# Mutating a minibinder against a bacterial flavin reductase

Target, bacterial flavin reductase: MARKSMILKPEQIKDNPFRAVGKDWMLISAGTQEAHNMMTASWGAWGVLWHRPVCFCFVRPNRHTYGFMEQNSFYTLNFFTEKYRKVLNFCGSKSGRDVNKVEATGLTVRSDKSGAVYFAQAHLVIVCKKIYAQRVDPRCFLDPSIEDNYPKKDYHQMYVGEVVRCLEP

Starting 79-residue minibinder: GSDDDDDPEEHRALRRRLERLMAFGRSGNTGNANLKALADYLAEDVDLSSLSNESLEDQIDFMFEIMSPEELKEFRKQE

Here is the predicted structure of the unmutated complex.
């Protein structure tokens, strides 16, 4: 029998974000089934802000995914077990402009009711509604060593997404 | 066009920088297993000459993203 996806409340997420994002990594996916892109990311957070469950993610403006993040109201964060490490390596090493990453990896695309795409092989999917976006401002670096991340001055766009759904596909 | 506009001199510079990052990650002295695994993947499974300038840039950016501040400092001393 096919396994049915489970829907979770944000409070039921058991993953530690320091590990899930910083060590296991995630795929950020933006767009719809007709037009979407994804990228591997190792920076992010989640918690509570403005009385809402939120996630933070970061995309440099020169990444192919950036345009999709700017133009879409919903996006997903997709987390995988170590079995999929090569998929994460591939999606972090190739521009979606150069290759169809879904075809190359064999990931199965599904659509959330918001229209946002996610991947069936993920063990956790967080569907986010984009509620705030801001370019990281170097004038706000209180630790000047943070600038070392930006030799090309390509400061990340920070996205705050309200968690509208959590899935175990 | 996209990758047809790639500057070959820029391609060589990007490729050399990525190769230095890969050598740094493969040295194994940092305890950063993900950085080493990514560097090994690139050395063993990827033809760097076939990547566009954009893909080389994306890869370089991602390797910097998963490096610690201490690793960044150490790499830049070697650069």
């Amino acid at each position: 029998m096919a396994r049915k996806s489970m829907i979770l409340k944000p409070e039921q997420i058991k993953d530690n974000p320091f590990r899930a994002v910083g060590k296991d990594w995630m795929l950020i996916s933006a767009g719809t089934q007709e037009a979407h892109n994804m990228m591997t990311a190792s920076w992010g957070a989640w918690g509570v802000l403005w009385h809402r469950p939120v996630c933070f993610c970061f995309v440099r403006p020169n990444r192919h995914t950036y345009g999709f993040m700017e133009q879409n109201s919903f996006y997903t964060l997709n987390f995988f077990t170590e079995k999929y490490r090569k998929v994460l390596n591939f999606c972090g090493s190739k521009s979606g402009r150069d290759v169809n990453k879904v075809e190359a990896t064999g990931l199965t695309v599904r659509s959330d009711k918001s229209g946002a795409v996610y991947f069936a092989q993920a063990h956790l999917v967080i569907v986010c509604k984009k509620i705030y976006a801001q370019r990281v401002d170097p004038r706000c670096f209180l630790d000047p060593s943070i600038e070392d991340n930006y030799p090309k001055k390509d400061y990340h766009q920070m996205y705050v997404g309200e968690v509208v759904r959590c899935l175990e596909p | 066009g996209s990758d047809d506009d790639d500057d070959p001199e820029e391609h060589r510079a990007l490729r050399r920088r990525l190769e230095r990052l890969m050598a740094f990650g493969r040295s194994g002295n940092t305890g950063n297993a993900n950085l080493k695994a990514l560097a090994d993947y690139l050395a063993e499974d990827v033809d760097l000459s076939s990547l566009s300038n954009e893909s080389l840039e994306d890869q370089i950016d991602f390797m910097f993203e998963i490096m610690s501040p201490e690793e960044l400092k150490e790499f830049r001393k070697q650069e």

No experimental affinity data underlie this account; both the structures and the binding outcomes are predictions.

## A33E/E57D/F64M

The predicted effect of A33E/E57D/F64M on target engagement was an improvement over the starting sequence. On binder helix 3, Glu57 had only grazed the target's Asn62 and Lys152, whereas the shorter Asp57 hydrogen-bonded to the asparagine and formed a salt bridge with the lysine. Met64 found the target's Pro151, where Phe64 had held no steady contact, and binder Leu72 settled against the target's Asp148 and Asn149. Position 33, on helix 2, stayed out of contact. The helix 3 changes were plausible contributors, though neither was tested alone. This candidate became the parent sequence.

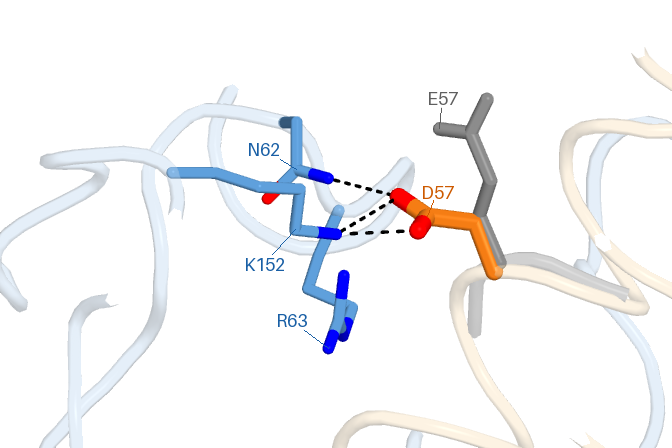
E57D beside target Asn62, Arg63 and Lys152, with the old side chain in gray, the new one in orange and target residues in blue. The close-ups each come from a single predicted structure, whose polar contacts are dashed; the text counts only contacts that most of the models share.

## Q59S

Given Q59S, the binder was expected to bind better. Ser59, on helix 3, kept the glutamine's packing against the target's Ser93 and its hydrogen bond to that backbone. The gains lay elsewhere: binder Tyr41, Phe62 and Ser2 reached the target's Phe90, Gly92 and Asp98, respectively, although binder Asp58 stopped packing against the target's Arg63. The smaller side chain may have let its neighbours seat more closely. Ser59 was carried forward.

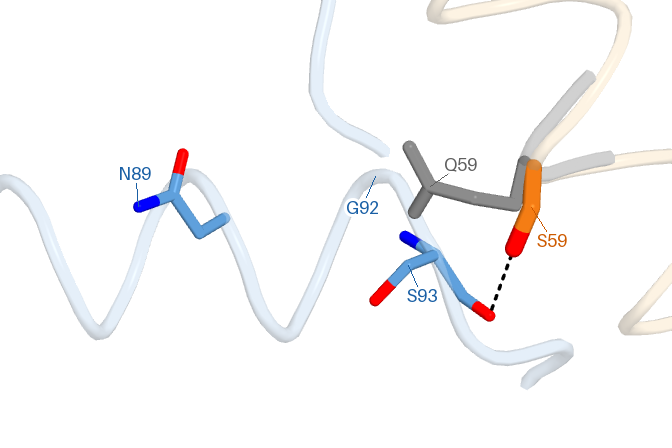
Q59S with target Asn89, Gly92 and Ser93.

## R17N/L38A/D58R

In terms of predicted binding, R17N/L38A/D58R made the binder inferior to the parent sequence. Binder Asp58 had formed a salt bridge with the target's Arg63. Arg58 packed there too, but placed a positive charge near both Arg63 and Lys101. On helix 2, Ala38 gave up most of the leucine's contact with the target's Asn89, and on helix 1, Asn17 lost a marginal touch on Pro151. Repulsion and lost packing could both have contributed, and the candidate was dropped.

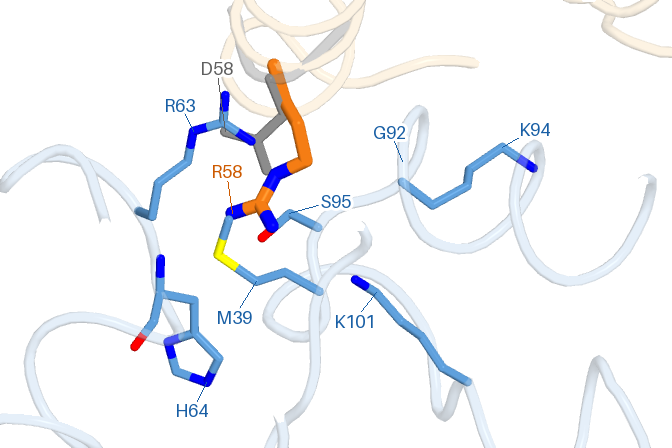
D58R among target Arg63, Gly92, Lys94 and Lys101.

## D58Q

The D58Q substitution was about neutral with respect to predicted affinity. Binder Gln58 traded the salt bridge for packing on the target's Arg63 and Gly92 and hydrogen bonds to the backbone of Cys91, Gly92 and Lys94. Binder Asp57 took over the pairing with Arg63, while Met64 slipped off the target's Pro151. Position 58 apparently did not need a negative charge when such compensation was available. The parent sequence stood.

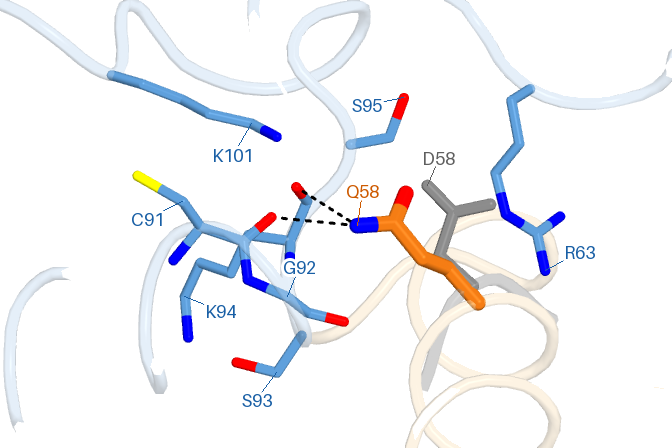
D58Q with target Arg63, Cys91, Gly92 and Lys94.

## E54D

The modelled interaction between the target and the E54D variant was essentially unaffected. Near the start of binder helix 3, Asp54 kept the salt bridge to the target's Arg97 but lost the glutamate's hydrogen bond to Ser95 and its packing on both residues. Binder Asp58 picked up packing on Ser95 and Arg63, perhaps offsetting the shorter reach. Glu54 was retained.

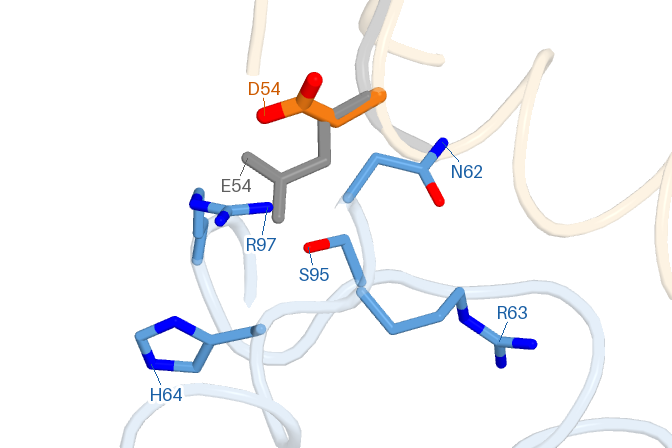
E54D near target Arg63, Ser95 and Arg97.

## F62M

The sequence containing F62M was predicted to bind about as tightly as the parent sequence. Binder Phe62, in the middle of helix 3, had packed against the target's Trp25, Thr40, Ala41 and Gly92. Methionine preserved all but the Ala41 contact, suggesting that a long hydrophobic side chain could stand in for the aromatic ring. The mutation was not adopted here.

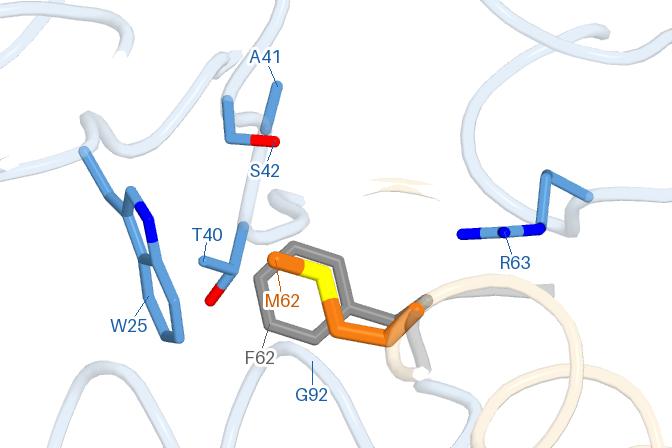
F62M against target Trp25, Thr40, Ala41 and Gly92.

## Y41K/L51F/D61E

With Y41K/L51F/D61E, predicted target engagement fell far below that of the parent sequence. On binder helix 2, Tyr41 had lain against the target's Asn89 and Phe90. Lys41 lost that packing and brought a like charge near the target's Lys86, whose salt bridge with binder Asp45 disappeared. Glu61, on helix 3, exchanged the aspartate's salt bridges to the target's Arg60 and Lys152 for one to Arg63 and a hydrogen bond to Asn62. In the binder loop, Phe51 packed on the target's Lys94 as leucine had. I suspect Lys41 most, but Glu61 could have shared the blame. None was kept.

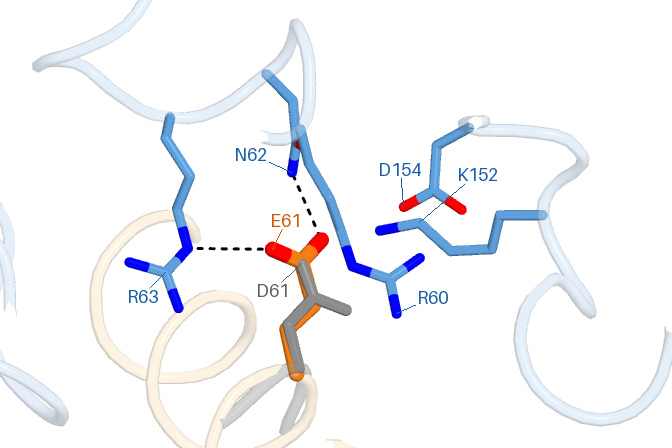
D61E among target Arg60, Asn62, Arg63, Lys152 and Asp154.

## L42A/S55T/L72F

Once given L42A/S55T/L72F, the binder was expected to bind worse. Thr55, on helix 3, kept the hydrogen bond to the target's Asp98 but lost the serine's bond to the Ser95 backbone. It packed on the target's Lys94, which binder Leu51 no longer did. Ala42, on helix 2, lost a faint contact with the target's Ser93, and Phe72, on helix 4, kept the leucine's partners. The threonine's branch may have disturbed the local fit, or alanine may have weakened the binder's own packing. The candidate was set aside.

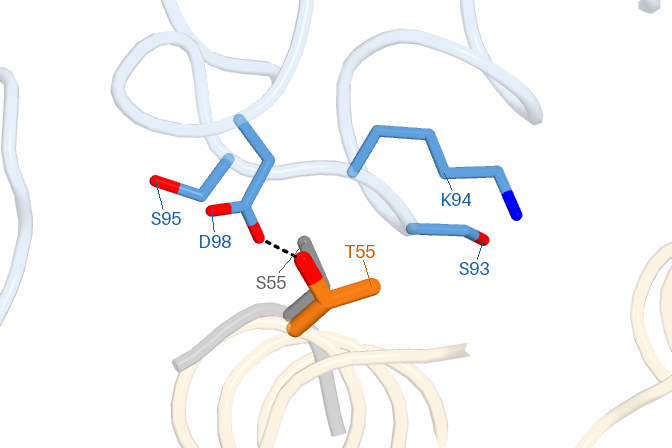
S55T with target Lys94, Ser95 and Asp98.

## N34Y/D57S/R76M

For predicted binding, N34Y/D57S/R76M left the binder on par with the parent sequence. On helix 2, Tyr34 gave up the asparagine's hydrogen bond to the target's Lys23 backbone and extended its packing from Trp25 to Lys23 and Arg85. Ser57 kept only a hydrogen bond to the target's Lys152, and Met76, on helix 4, lost the arginine's salt bridge and other contacts with Asp148. Either the new packing balanced these losses or the lost contacts were worth little. Nothing was carried forward.

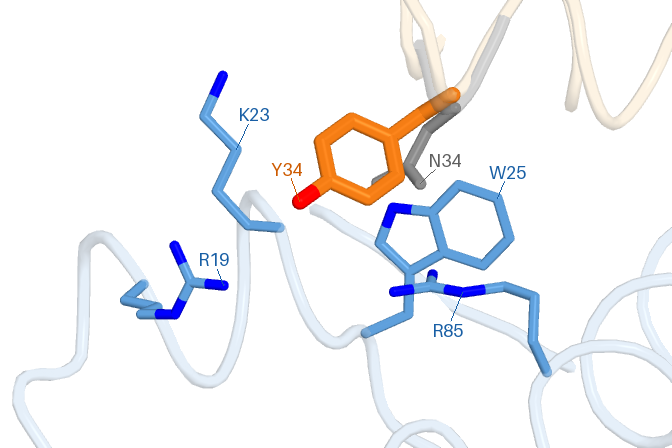
N34Y beside target Lys23, Trp25 and Arg85.

## D45N

The D45N substitution left predicted affinity about the same. Replacing the acid with an amide on binder helix 2 removed the salt bridge to the target's Lys86, and nothing took its place. That pair therefore seemed dispensable, and its loss alone was unlikely to explain the earlier declines in which it had broken. Asp45 stayed.

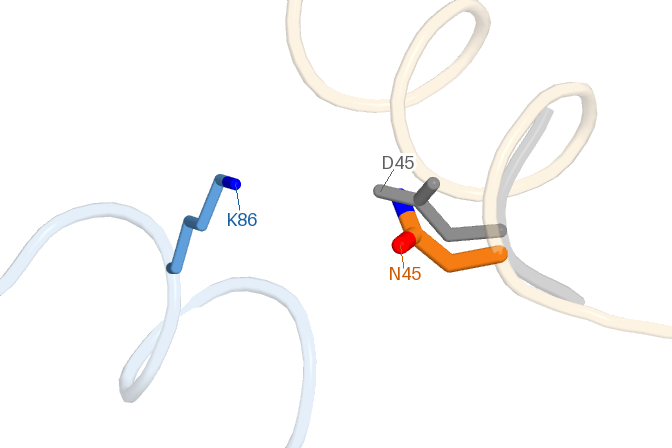
D45N and target Lys86.

## L51M/F62M/I66T

The modelled interaction with the target benefited in the L51M/F62M/I66T variant. Binder Met62 again lost the target's Ala41, but now reached Asn89 and Ser93 as well as Trp25, Thr40 and Gly92. Thr66, a turn further along helix 3, stayed on Trp25, while Met51 only brushed the target's Ser93 and Lys94. Binder Glu65 rearranged its hydrogen bonds around the target's Ser42 and Trp43, gaining a salt bridge to Arg60 and a hydrogen bond to His156. Since F62M alone had been neutral, the gain presumably required one or both of the other mutations. This candidate became the parent sequence.

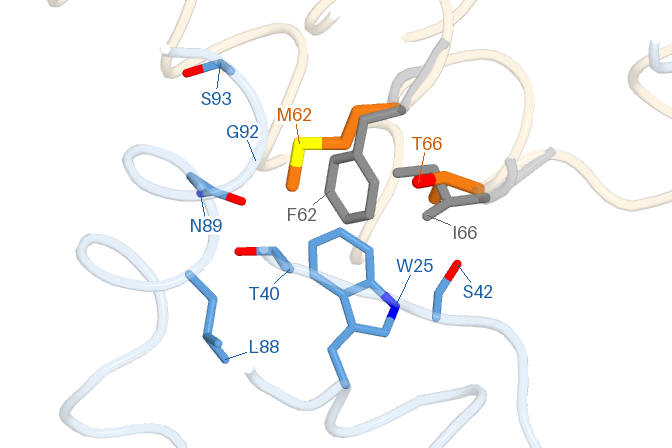
F62M and I66T with target Trp25, Thr40, Asn89, Gly92 and Ser93.

## R12A/E54D/D58Q

The sequence containing R12A/E54D/D58Q bound with much the same predicted tightness as its parent. Position 12, on binder helix 1, made no steady target contact before or after. Asp54 held the target's Ser95 and Arg97, and Gln58 again bonded to the backbone of Cys91, Gly92 and Lys94 while binder Asp57 paired with Arg63. Binder Met62 lost the target's Asn89. Two individually neutral mutations thus showed no advantage in this combination, which was not kept.

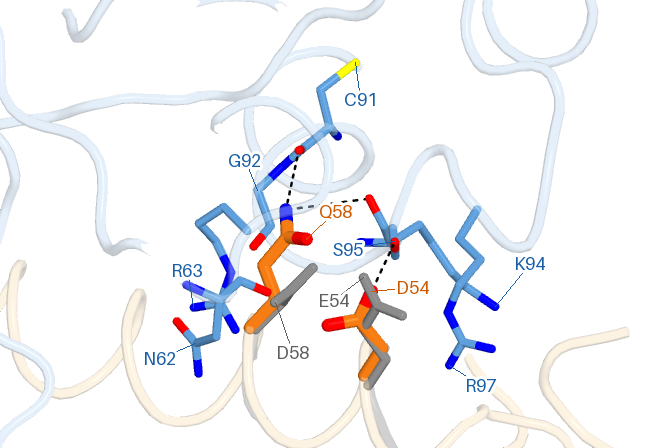
D58Q and E54D with target Arg63, Cys91, Gly92, Lys94, Ser95 and Arg97.

## D45E/E54D/D58Q

Computed target engagement with D45E/E54D/D58Q was comparable to that of the parent sequence. The longer binder Glu45 preserved the salt bridge to the target's Lys86. Asp54 paired with the target's Arg63 as well as Arg97, and Gln58 exchanged its salt bridge for bonds to the Cys91 and Lys94 backbone. Rearranging charges over this basic surface apparently bought nothing overall, and the parent sequence remained.

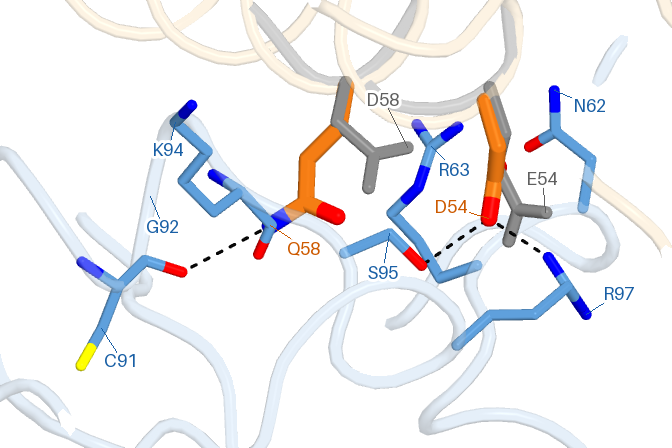
D58Q and E54D near target Arg63, Cys91, Lys94 and Arg97.

## N34F

Given N34F, the binder was predicted to bind worse. Binder Phe34 packed on the target's Lys23, Trp25 and Arg85 but could not make the asparagine's hydrogen bond to the Lys23 backbone. Tyr34 had made the same trade without a net penalty, so the contacts did not fully explain the decline. The tyrosine hydroxyl may have suited these polar surroundings better, or the different sequence around it may have masked a cost. Asn34 was retained.

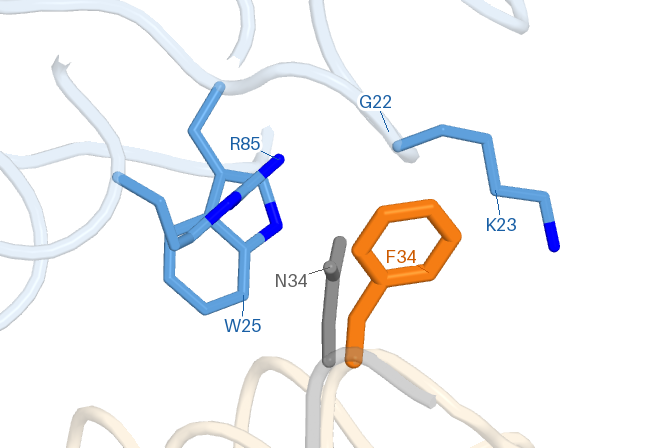
N34F against target Lys23, Trp25 and Arg85.

## R17E/Y41S/M62V

In predicted binding, R17E/Y41S/M62V made the binder far inferior to the parent sequence. Ser41 lost all the tyrosine's packing on the target's Lys86, Asn89 and Phe90. The short, branched Val62 reached only the target's Gly92, giving up Trp25, Thr40, Asn89 and Ser93. Glu17 lost just a glancing contact with Pro151. Stripping bulk from both helix 2 and helix 3 probably drove the fall, though the shares could not be separated. The candidate was discarded.

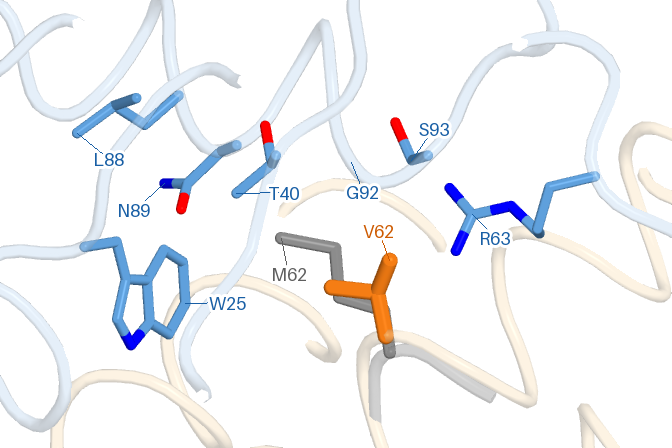
M62V with target Trp25, Thr40, Asn89, Gly92 and Ser93.

## D3N/E54D/D58Q

The D3N/E54D/D58Q substitutions were roughly neutral for predicted affinity. Position 3, near the binder's N terminus, had no steady target contact as either residue. Asp54 reproduced the glutamate's contacts with the target's Ser95 and Arg97, and Gln58 once more bonded to the target backbone while binder Asp57 paired with Arg63. Binder Met62 again lost the target's Asn89, perhaps offsetting any gain. These mutations were not adopted.

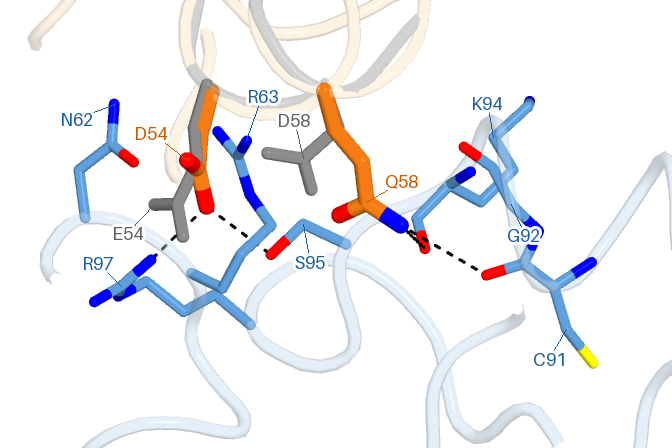
D58Q and E54D beside target Arg63, Gly92, Lys94, Ser95 and Arg97.

## The resulting design and the target's preferences

The best design was the L51M/F62M/I66T candidate, which also inherited A33E/E57D/F64M and Q59S. It was predicted to bind far better than the starting sequence, with a confidently modelled interface.

Final sequence: GSDDDDDPEEHRALRRRLERLMAFGRSGNTGNENLKALADYLAEDVDLSSMSNESLDDSIDMMMETMSPEELKEFRKQE

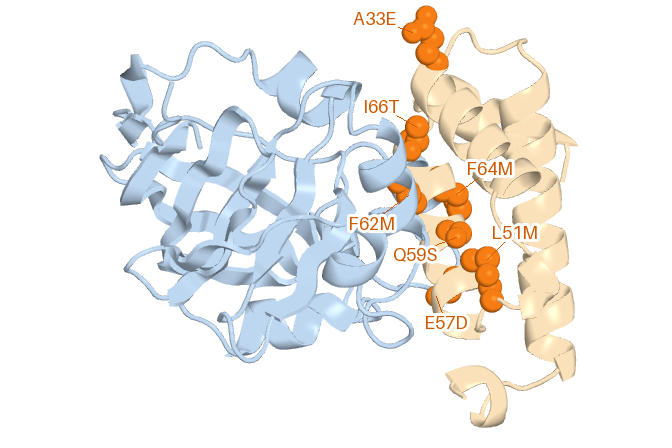
The final complex, with the target in pale blue, the binder in pale orange and side chains that differ from the start as orange spheres.

The predictions favored an interface carried by binder helices 2 and 3. They favored methionine or phenylalanine at binder position 62, against the target's Trp25, Thr40 and Gly92, and tyrosine at 41, across Asn89 and Phe90. Both large declines involved losing Tyr41, although always with other mutations. Small polar side chains suited the target backbone: Ser59 at Ser93, Ser55 at Ser95 and Asn34 at Lys23. Binder Thr66 on Trp25, Leu38 on Asn89, Met64 on Pro151 and Leu72 on Asp148 and Asn149 completed the packing, though their individual worth was untested.

Facing the target's Arg60, Arg63, Arg97 and Lys152, the predictions favored a largely acidic helix 3, with Glu54, Asp57, Asp58, Asp61 and Glu65. Individual salt bridges were negotiable, since binder position 58 accepted glutamine and 45, on helix 2, accepted asparagine. They disfavored phenylalanine at binder position 34 and, on the evidence of combined mutations, positive charge at 41 or 58 and short side chains at 41 or 62.